Researcher: The site on human interleukin-1 beta features an exposed phenylalanine, set on a strand among hydrophobic and charged neighbours.

The target sequence is: APVRSLNCTLRDSQQKSLVMSGPYELKALHLQGQDMEQQVVFSMSFVQGEESNDKIPVALGLKEKNLYLSCVLKDDKPTLQLESVDPKNYPKKKMEKRFVFNKIEINNKLEFESAQFPNWYISTSQAENMPVFLGGTKGGQDITDFTMQFVSS

The starting minibinder, 87 residues long, is: SDEEGIERLVRQGRYDEAEAYIKEAIARAAARGDRKYAFSLRTVLSFFKDNRKVVAVESRERGAVGPPVMTEAQTRYFFDQLSDWLN

Predicted complex (target, then binder):
């Protein structure tokens, strides 16, 4: 069977939406009205991952853009990037580990932990128009919890 | 089987009962120490819950009245995924 994907948007816990900031970068900012059309739509795929009581492995592609959120070392630091893929081969059930996030639900909010880099999370800054990044802490000033909104296929 | 039980409830449109059935199946699998199967069922539950939200969005876009109902196509697709995860 093909890998199952659901279309969705994400907002951080301060209600900032995510938008493209150039071809390979996302940023977070508050959007209103018609500007909400600028928010990225993800294709969230349920993929293979490590067994867990509370974590669900997913991959996050940008709908119809052949780009996936990916976690790699850059100058020895875990880093979030958007990575181009060959659309003929993606999505797939066995995604490379750099593409896999552990989706964790806590109090009706979601965290996305890198499967490649445990305890590193998709994060946003408190400030407007700052990049979405991979952060190595939670409970600090940076935001690691999100809400998800589903959209039709 | 658990697969058959879930499928029966979903065919009948009994989605809240299907969620409860999956939760009970998780509990049974965990109680007998079958961690791999329990994880598969947790994945099924997570997907089913999220997919119901998509079904609800699509139902409203169609102008349907009453509780959201999965279409035939949505049901077949879910059953294919269910079979893949549990077998």
């Amino acid at each position: 069977a093909p890998v199952r994907s659901l279309n969705c948007t994400l907002r951080d816990s301060q209600q900032k939406s995510l938008v493209m900031s150039g071809p390979y970068e996302l940023k977070a900012l508050h959007l209103q009205g018609q500007d909400m059309e600028q928010q990225v739509v993800f294709s969230m795929s349920f993929v293979q991952g490590e067994e867990s009581n509370d974590k669900i492995p997913v991959a996050l592609g940008l709908k119809e853009k052949n780009l996936y959120l990916s976690c790699v070392l850059k100058d020895d630091k875990p880093t979030l990037q958007l990575e181009s893929v060959d659309p003929k081969n993606y999505p797939k059930k066995k995604m490379e580990k750099r593409f896999v996030f552990n989706k964790i639900e806590i109090n009706n909010k979601l965290e996305f932990e890198s499967a490649q880099f445990p305890n590193w999370y998709i994060s946003t800054s408190q400030a407007e128009n700052m990049p979405v990044f991979l952060g190595g802490t939670k409970g600090g000033q940076d935001i690691t919890d999100f809400t998800m909104q589903f959209v039709s296929s | 089987s658990d697969e058959e039980g879930i499928e029966r409830l979903v065919r009948q449109g009994r989605y809240d009962e299907a969620e409860a059935y999956i939760k009970e199946a998780i509990a049974r699998a965990a109680a007998r120490g079958d961690r791999k199967y329990a994880f598969s069922l947790r994945t099924v539950l997570s997907f089913f819950k999220d997919n119901r939200k998509v079904v609800a969005v699509e139902s409203r876009e169609r102008g349907a009245v009453g509780p959201p109902v999965m279409t035939e196509a949505q049901t077949r697709y879910f059953f294919d995924q269910l079979s893949d995860w549990l077998n």

How do they meet?

Modeller: Every structure and binding effect I describe is a computed prediction, not a measurement. That phenylalanine is the target's Phe46, touched by the binder's Phe47 and Trp85. Binder helix 3 runs from the target's Glu51 loop, past Ile56, Lys103 and Leu6, to Phe150 and the C-terminal tail. Helix 4 lies by the target's Arg4 and Lys93. The starting design is our first reference.

Researcher: What does T43E+E58N+Y77D+D84W do?

Modeller: Predicted affinity is far lower, and the mutant cannot be placed reliably. In the reference, Thr43 grazes the target's Phe46 and Ile56, Glu58 holds its tail, Tyr77 lies against its Arg4, and Asp84 pairs with its Lys93. Putting a charge beside hydrophobic residues or removing a salt bridge could each be costly.

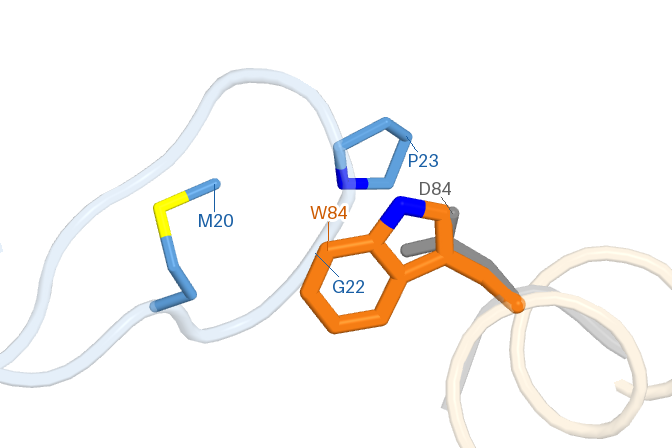
D84W near target Met20, Gly22 and Pro23, with the old binder overlaid on the new pose, the old side chain gray, the new one orange and target residues blue. Each close-up shows one of several predicted models, with close polar atoms joined by dashes; the description keeps to bonds found in a majority of the models.

Researcher: And K23Q+F39H+N51Y?

Modeller: That is a predicted gain, and it becomes the reference. Phe39 rested against the target's Glu51 loop and Pro57; His39 keeps the Glu51 contact and hydrogen bonds to the Ser52 backbone, which may suit this polar loop. Tyr51 trades asparagine's hydrogen bond to target Arg4 for contact with Leu6. Position 23, on helix 2, has no lasting target contact. The individual contributions are unresolved.

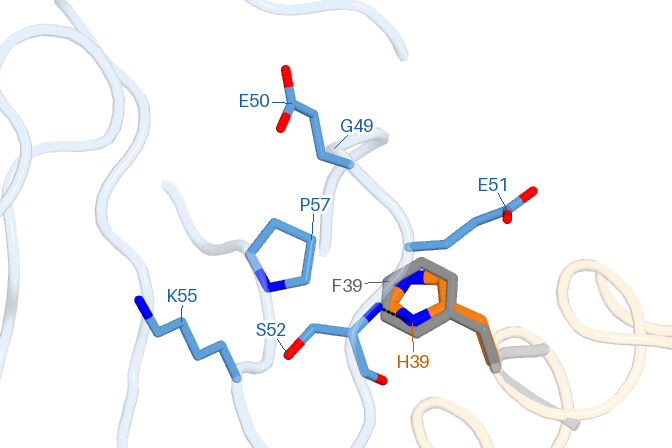
F39H beside target Glu50, Glu51, Ser52 and Pro57.

Researcher: How does H39K+R42T+F47E fare?

Modeller: It is computed to be very unfavorable, with no dependable pose. The reference uses His39 and Arg42 to hydrogen bond to target Ser52 and Asn53, and Phe47 to cover target Arg4, Leu6 and Phe46. Threonine probably lacks arginine's reach, and glutamate seems a poor substitute for a ring on a largely nonpolar patch.

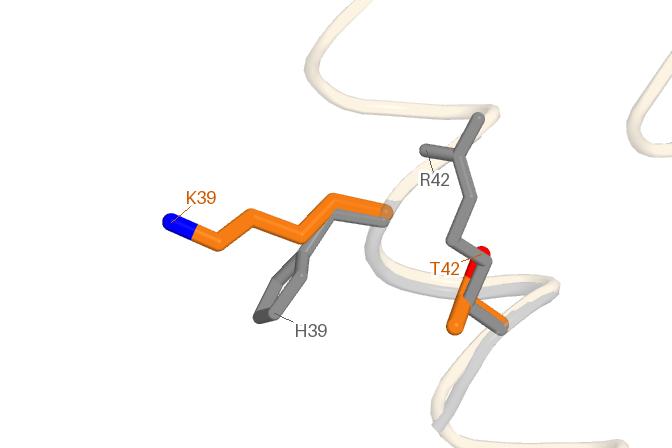
H39K+R42T in overlay, with no target residue near enough to draw.

Researcher: What about K36H+H39E+T43L+K53F?

Modeller: By the model it is far less likely to bind, and its placement is uncertain. Lys36 and His39 both lay against target Glu51, so removing a positive charge and adding a negative one may cause repulsion. The changes at Thr43, near target Phe46, and Lys53, on target Phe150, could also contribute.

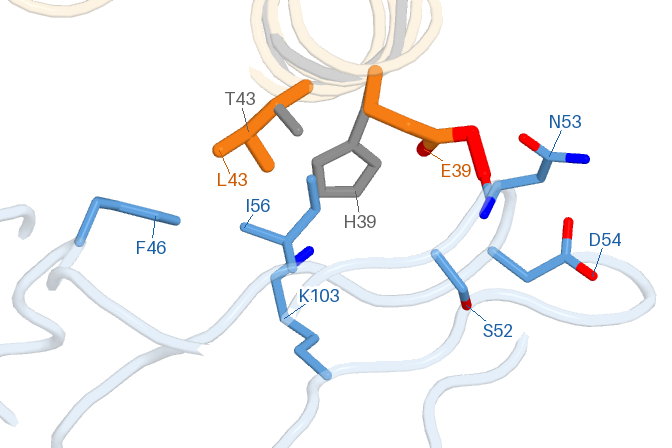
H39E+T43L in overlay, near target Phe46, Ser52, Asn53 and Ile56.

Researcher: What happens with E61T?

Modeller: There is a large predicted loss. Glu61, late in helix 3, hydrogen bonded to target Ser152. Thr61 makes no persistent contact, and the binder sits differently. The shorter side chain may fail to reach the tail, though one hydrogen bond hardly explains so large an effect.

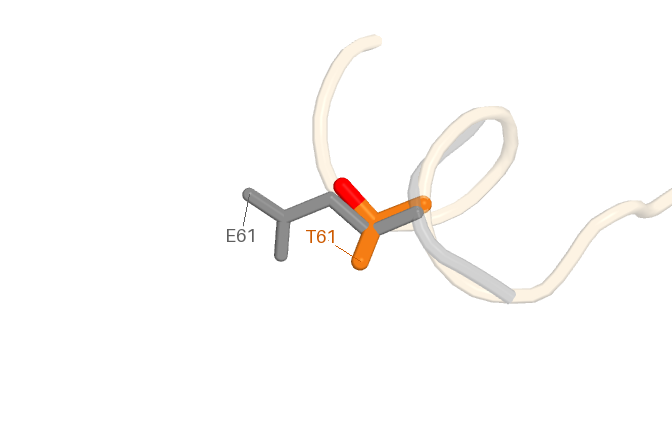
E61T in overlay, with no target residue near enough to draw.

Researcher: And W85F?

Modeller: Predicted affinity is higher, so Phe85 joins the reference. On helix 4, both the old and new rings lie against target Arg4 and Phe46. The smaller ring may fit more easily, but the unchanged contacts do not explain the gain.

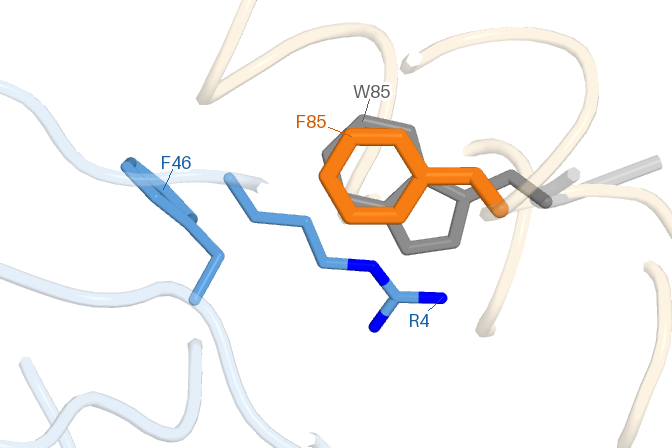
W85F beside target Arg4 and Phe46.

Researcher: What does H39E+K53W+Y77D+D84V give?

Modeller: It is far inferior by the score, without a trustworthy pose. Valine cannot keep Asp84's salt bridges to target Arg4 and Lys93, and Glu39 again puts an acid where histidine met target Glu51. Either could hurt. Lys53 on target Phe150 and Tyr77, now only brushing the target, change too, so no single cause is established.

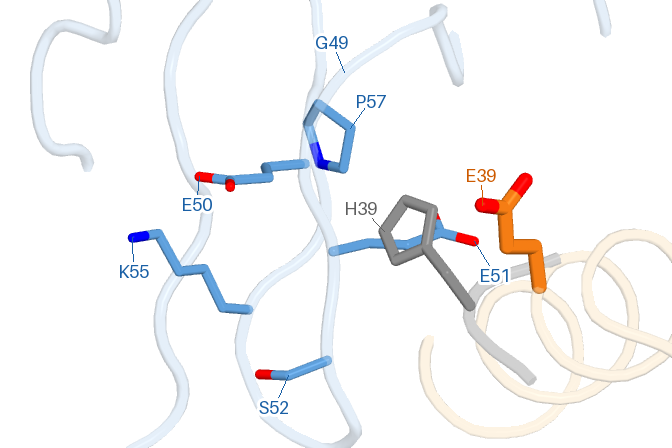
H39E beside target Glu50, Glu51, Ser52 and Pro57.

Researcher: How about H39S+S46M+D50L+V57L?

Modeller: Predicted affinity falls sharply, and no convincing complex emerges. Ser46 and Asp50 both engaged target Lys103, through a hydrogen bond and a salt bridge, and their nonpolar replacements probably leave that charge unpartnered. The mutant also loses the His39 ring and enlarges Val57, which touched target Val151.

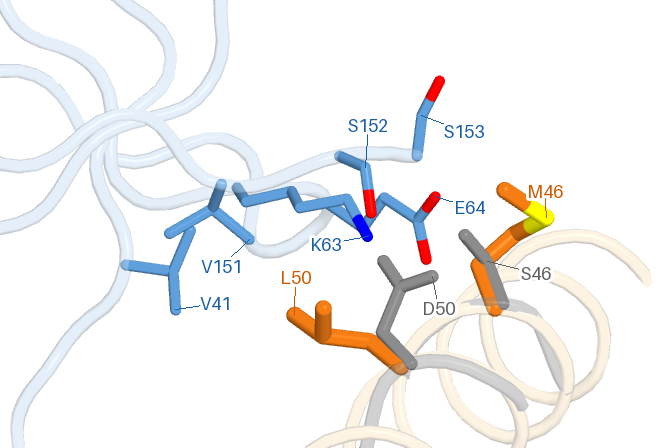
S46M+D50L in overlay, near target Val41, Lys63, Glu64 and Val151.

Researcher: What is the effect of D84E?

Modeller: It is computed to be unfavorable. Asp84 formed salt bridges with both Arg4 and Lys93 of the target; Glu84 keeps only the one to Lys93 and touches Ala1. Elsewhere, binder Arg35 and Lys36 pick up target Glu51, while Thr43 loses target Phe46. The charge is the same, so the extra length probably places it less well.

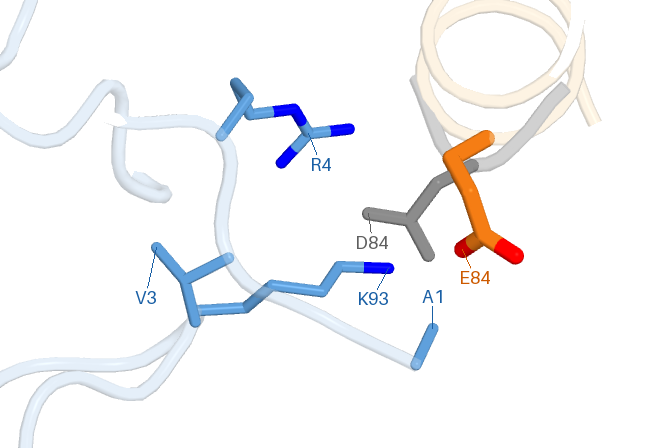
D84E beside target Ala1, Val3, Arg4 and Lys93.

Researcher: And T43W+S46I+K53Y+F85Q?

Modeller: This brings a large predicted loss and no reliable placement. Thr43 and Phe85 both contacted target Phe46, where tryptophan may crowd and glutamine offers less nonpolar surface. Isoleucine cannot make Ser46's hydrogen bond to target Lys103. The effect of replacing Lys53, against target Phe150, cannot be separated out.

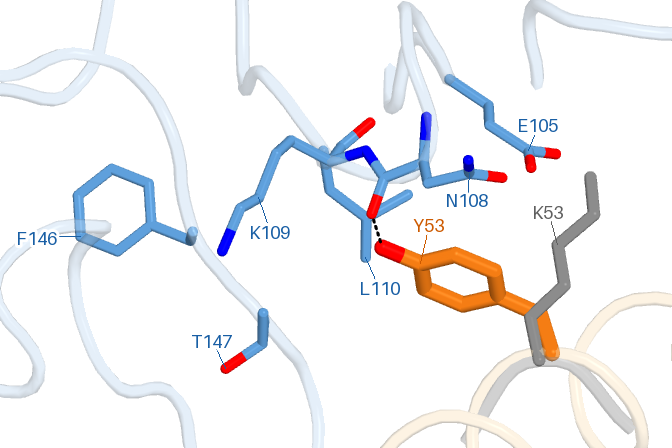
K53Y in overlay, near target Glu105, Leu110 and Phe146.

Researcher: How does R42T+D50W+Q81E+F85Y compare?

Modeller: It is much less likely to bind, by the model, which finds no settled arrangement. It gives up Arg42, bonded to target Asn53, and Asp50, paired with target Lys103. Those losses plausibly matter more than changing the barely engaged Gln81 or adding a hydroxyl to Phe85 beside target Arg4 and Phe46.

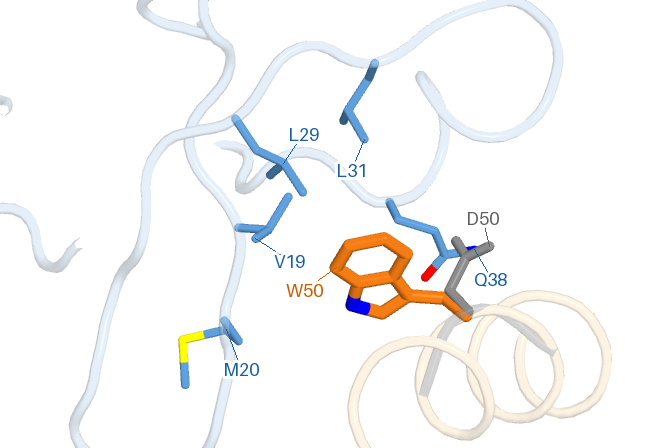
D50W in overlay, near target Val19, Met20, Leu29 and Leu31.

Researcher: What about H39S alone?

Modeller: Predicted affinity is slightly lower. Serine hydrogen bonds to target Glu51 but loses histidine's contacts with Pro57 and the Ser52 backbone. The binder shifts: its Arg42 gains a salt bridge to target Glu51, while its Phe47 leaves target Arg4 and Phe46. Histidine may help hold helix 3 in register.

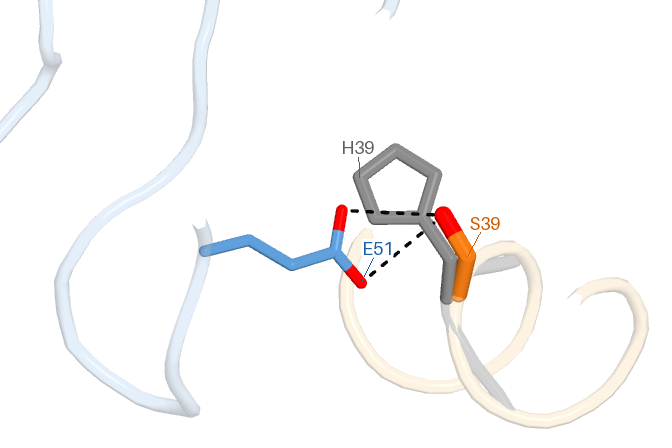
H39S in overlay, beside target Glu51.

Researcher: And T43I+F48Y+F85W?

Modeller: It is about level by the score, so the reference stays. Ile43 keeps threonine's contact with target Phe46 and adds Pro57. Trp85 retains target Arg4 and Phe46 and also reaches Val47 and Lys93. Neither ring at binder position 48 steadily touches the target. Broader contact brings no predicted benefit here.

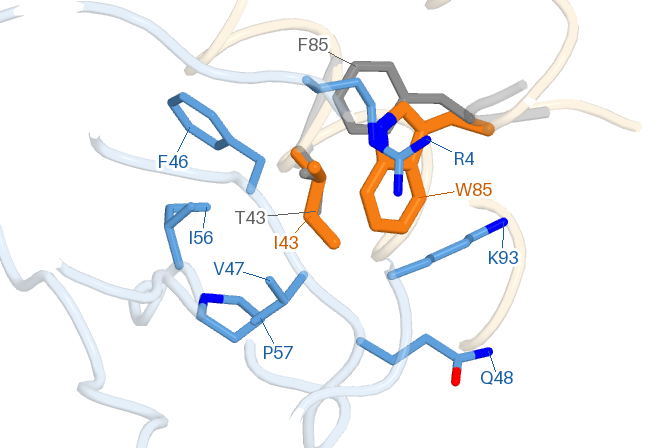
T43I+F85W among target Arg4, Phe46, Val47, Pro57 and Lys93.

Researcher: What does D50V do?

Modeller: It is computed to be strongly unfavorable, leaving the pose in doubt. Asp50, midway along helix 3, lay against target Leu6 and Phe150 while pairing with Lys103. Valine might suit the hydrophobic neighbours but cannot answer the lysine. This suggests the charge matters, consistent with the mutants carrying leucine or tryptophan here.

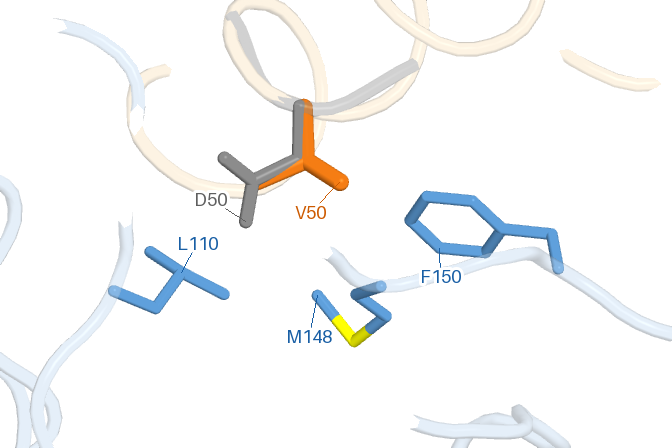
D50V in overlay, near target Leu110, Met148 and Phe150.

Researcher: How about T43I+F48Y+Q81L+F85W?

Modeller: It is superior by the score and becomes the reference. Gln81 only skimmed the target, whereas Leu81 rests against Arg4. Binder Tyr77 and Asp80 now engage that arginine too, as Asp84 releases it. Ile43 covers target Phe46, Ile56 and Pro57, Trp85 moves to target Val47, Gln48 and Lys93, and Tyr48 still has no stable contact. Since the other three mutations were neutral together, Q81L makes the difference in this background, perhaps by supporting the arginine's aliphatic stem.

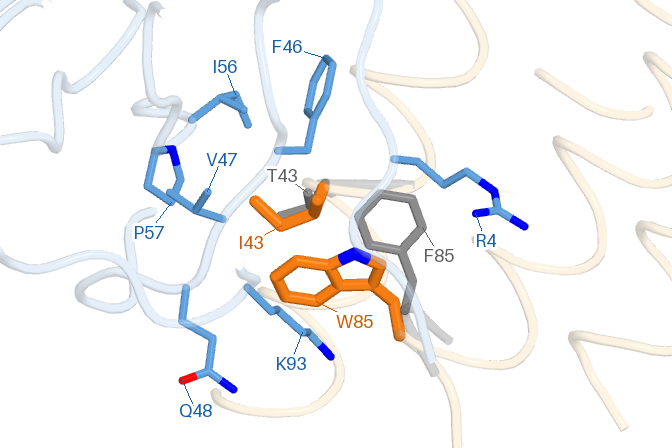
T43I+F85W among target Phe46, Val47, Gln48, Ile56, Pro57 and Lys93.

Researcher: What happens with A20R+K36R+Y77Q?

Modeller: Predicted affinity is essentially unchanged, and the mutations are not kept. Gln77 still touches target Arg4 but lacks the hydrogen bonds Tyr77 made to Arg4 and the Ser5 backbone. Position 20 remains off the interface, and position 36 only brushes target Glu51. Those bonds may be dispensable, unless the added arginines compensate.

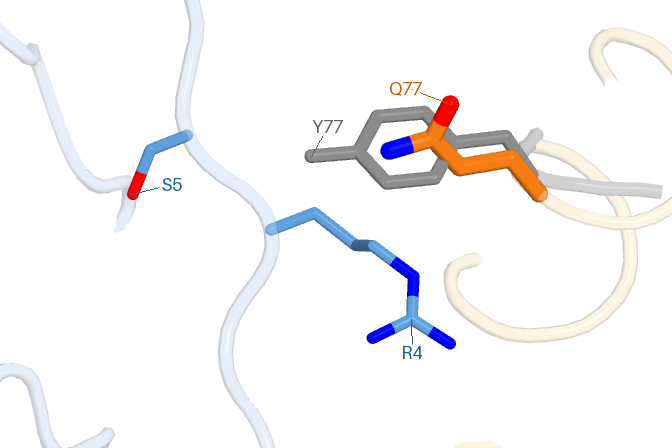
Y77Q beside target Arg4 and Ser5.

Researcher: And I43V+L81D+W85Y?

Modeller: That is a slight predicted loss. Val43 keeps target Phe46 but misses Ile56 and Pro57. Asp81 touches target Ala1 in place of Arg4, and Tyr85 gives up tryptophan's contacts, barely reaching Arg4. Binder Tyr51 and Tyr77 also lose contacts, although new ones from Phe47, Val54 and Val57 may soften the cost.

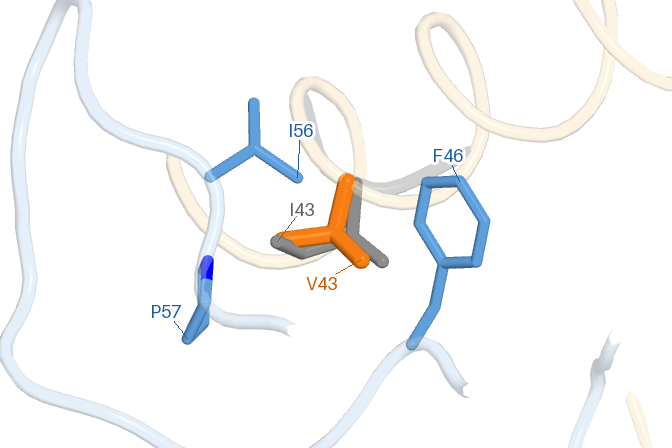
I43V beside target Phe46, Ile56 and Pro57.

Researcher: Which design is best overall?

Modeller: The one carrying K23Q+F39H+T43I+F48Y+N51Y+Q81L, with position 85 back to tryptophan. Its predicted affinity is far higher than the start's, and its interface is modelled confidently.

Its sequence is: SDEEGIERLVRQGRYDEAEAYIQEAIARAAARGDRKYAHSLRIVLSFYKDYRKVVAVESRERGAVGPPVMTEAQTRYFFDLLSDWLN

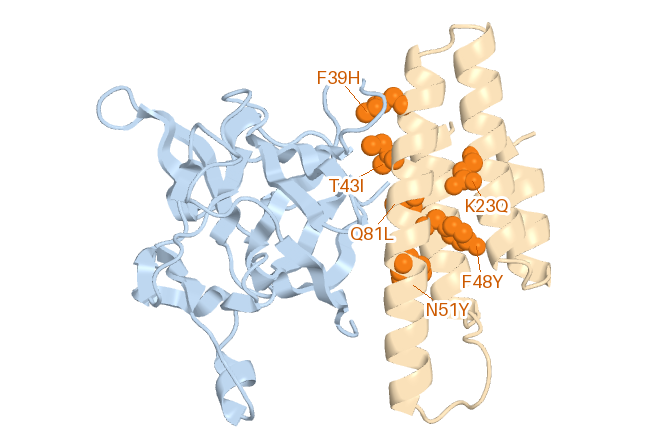
The whole final complex, with the target pale blue, the binder pale orange and side chains that differ from the start as orange spheres.

Researcher: What does this target want from a binder?

Modeller: On helix 3, the predictions favor nonpolar side chains, Ile43 and Phe47, around target Phe46, with polar partners on either side. Single mutations support Asp50 for target Lys103, Glu61 for target Ser152 and, more mildly, His39 for the target's Glu51 loop. Arg42 and Ser46 supply hydrogen bonds and Tyr51 covers target Leu6, although these, like Ile43 and Phe47, change only in combinations.

On helix 4, they favor leucine at 81 against target Arg4, aspartate over glutamate at 84 near target Lys93, and phenylalanine or tryptophan at 85, depending on its neighbours. They argue against hydrophobic replacements for Asp50 and against threonine at 61. Less certainly, they disfavor acids at 39, facing the acidic loop, or at 43 and 47, facing the hydrophobic patch.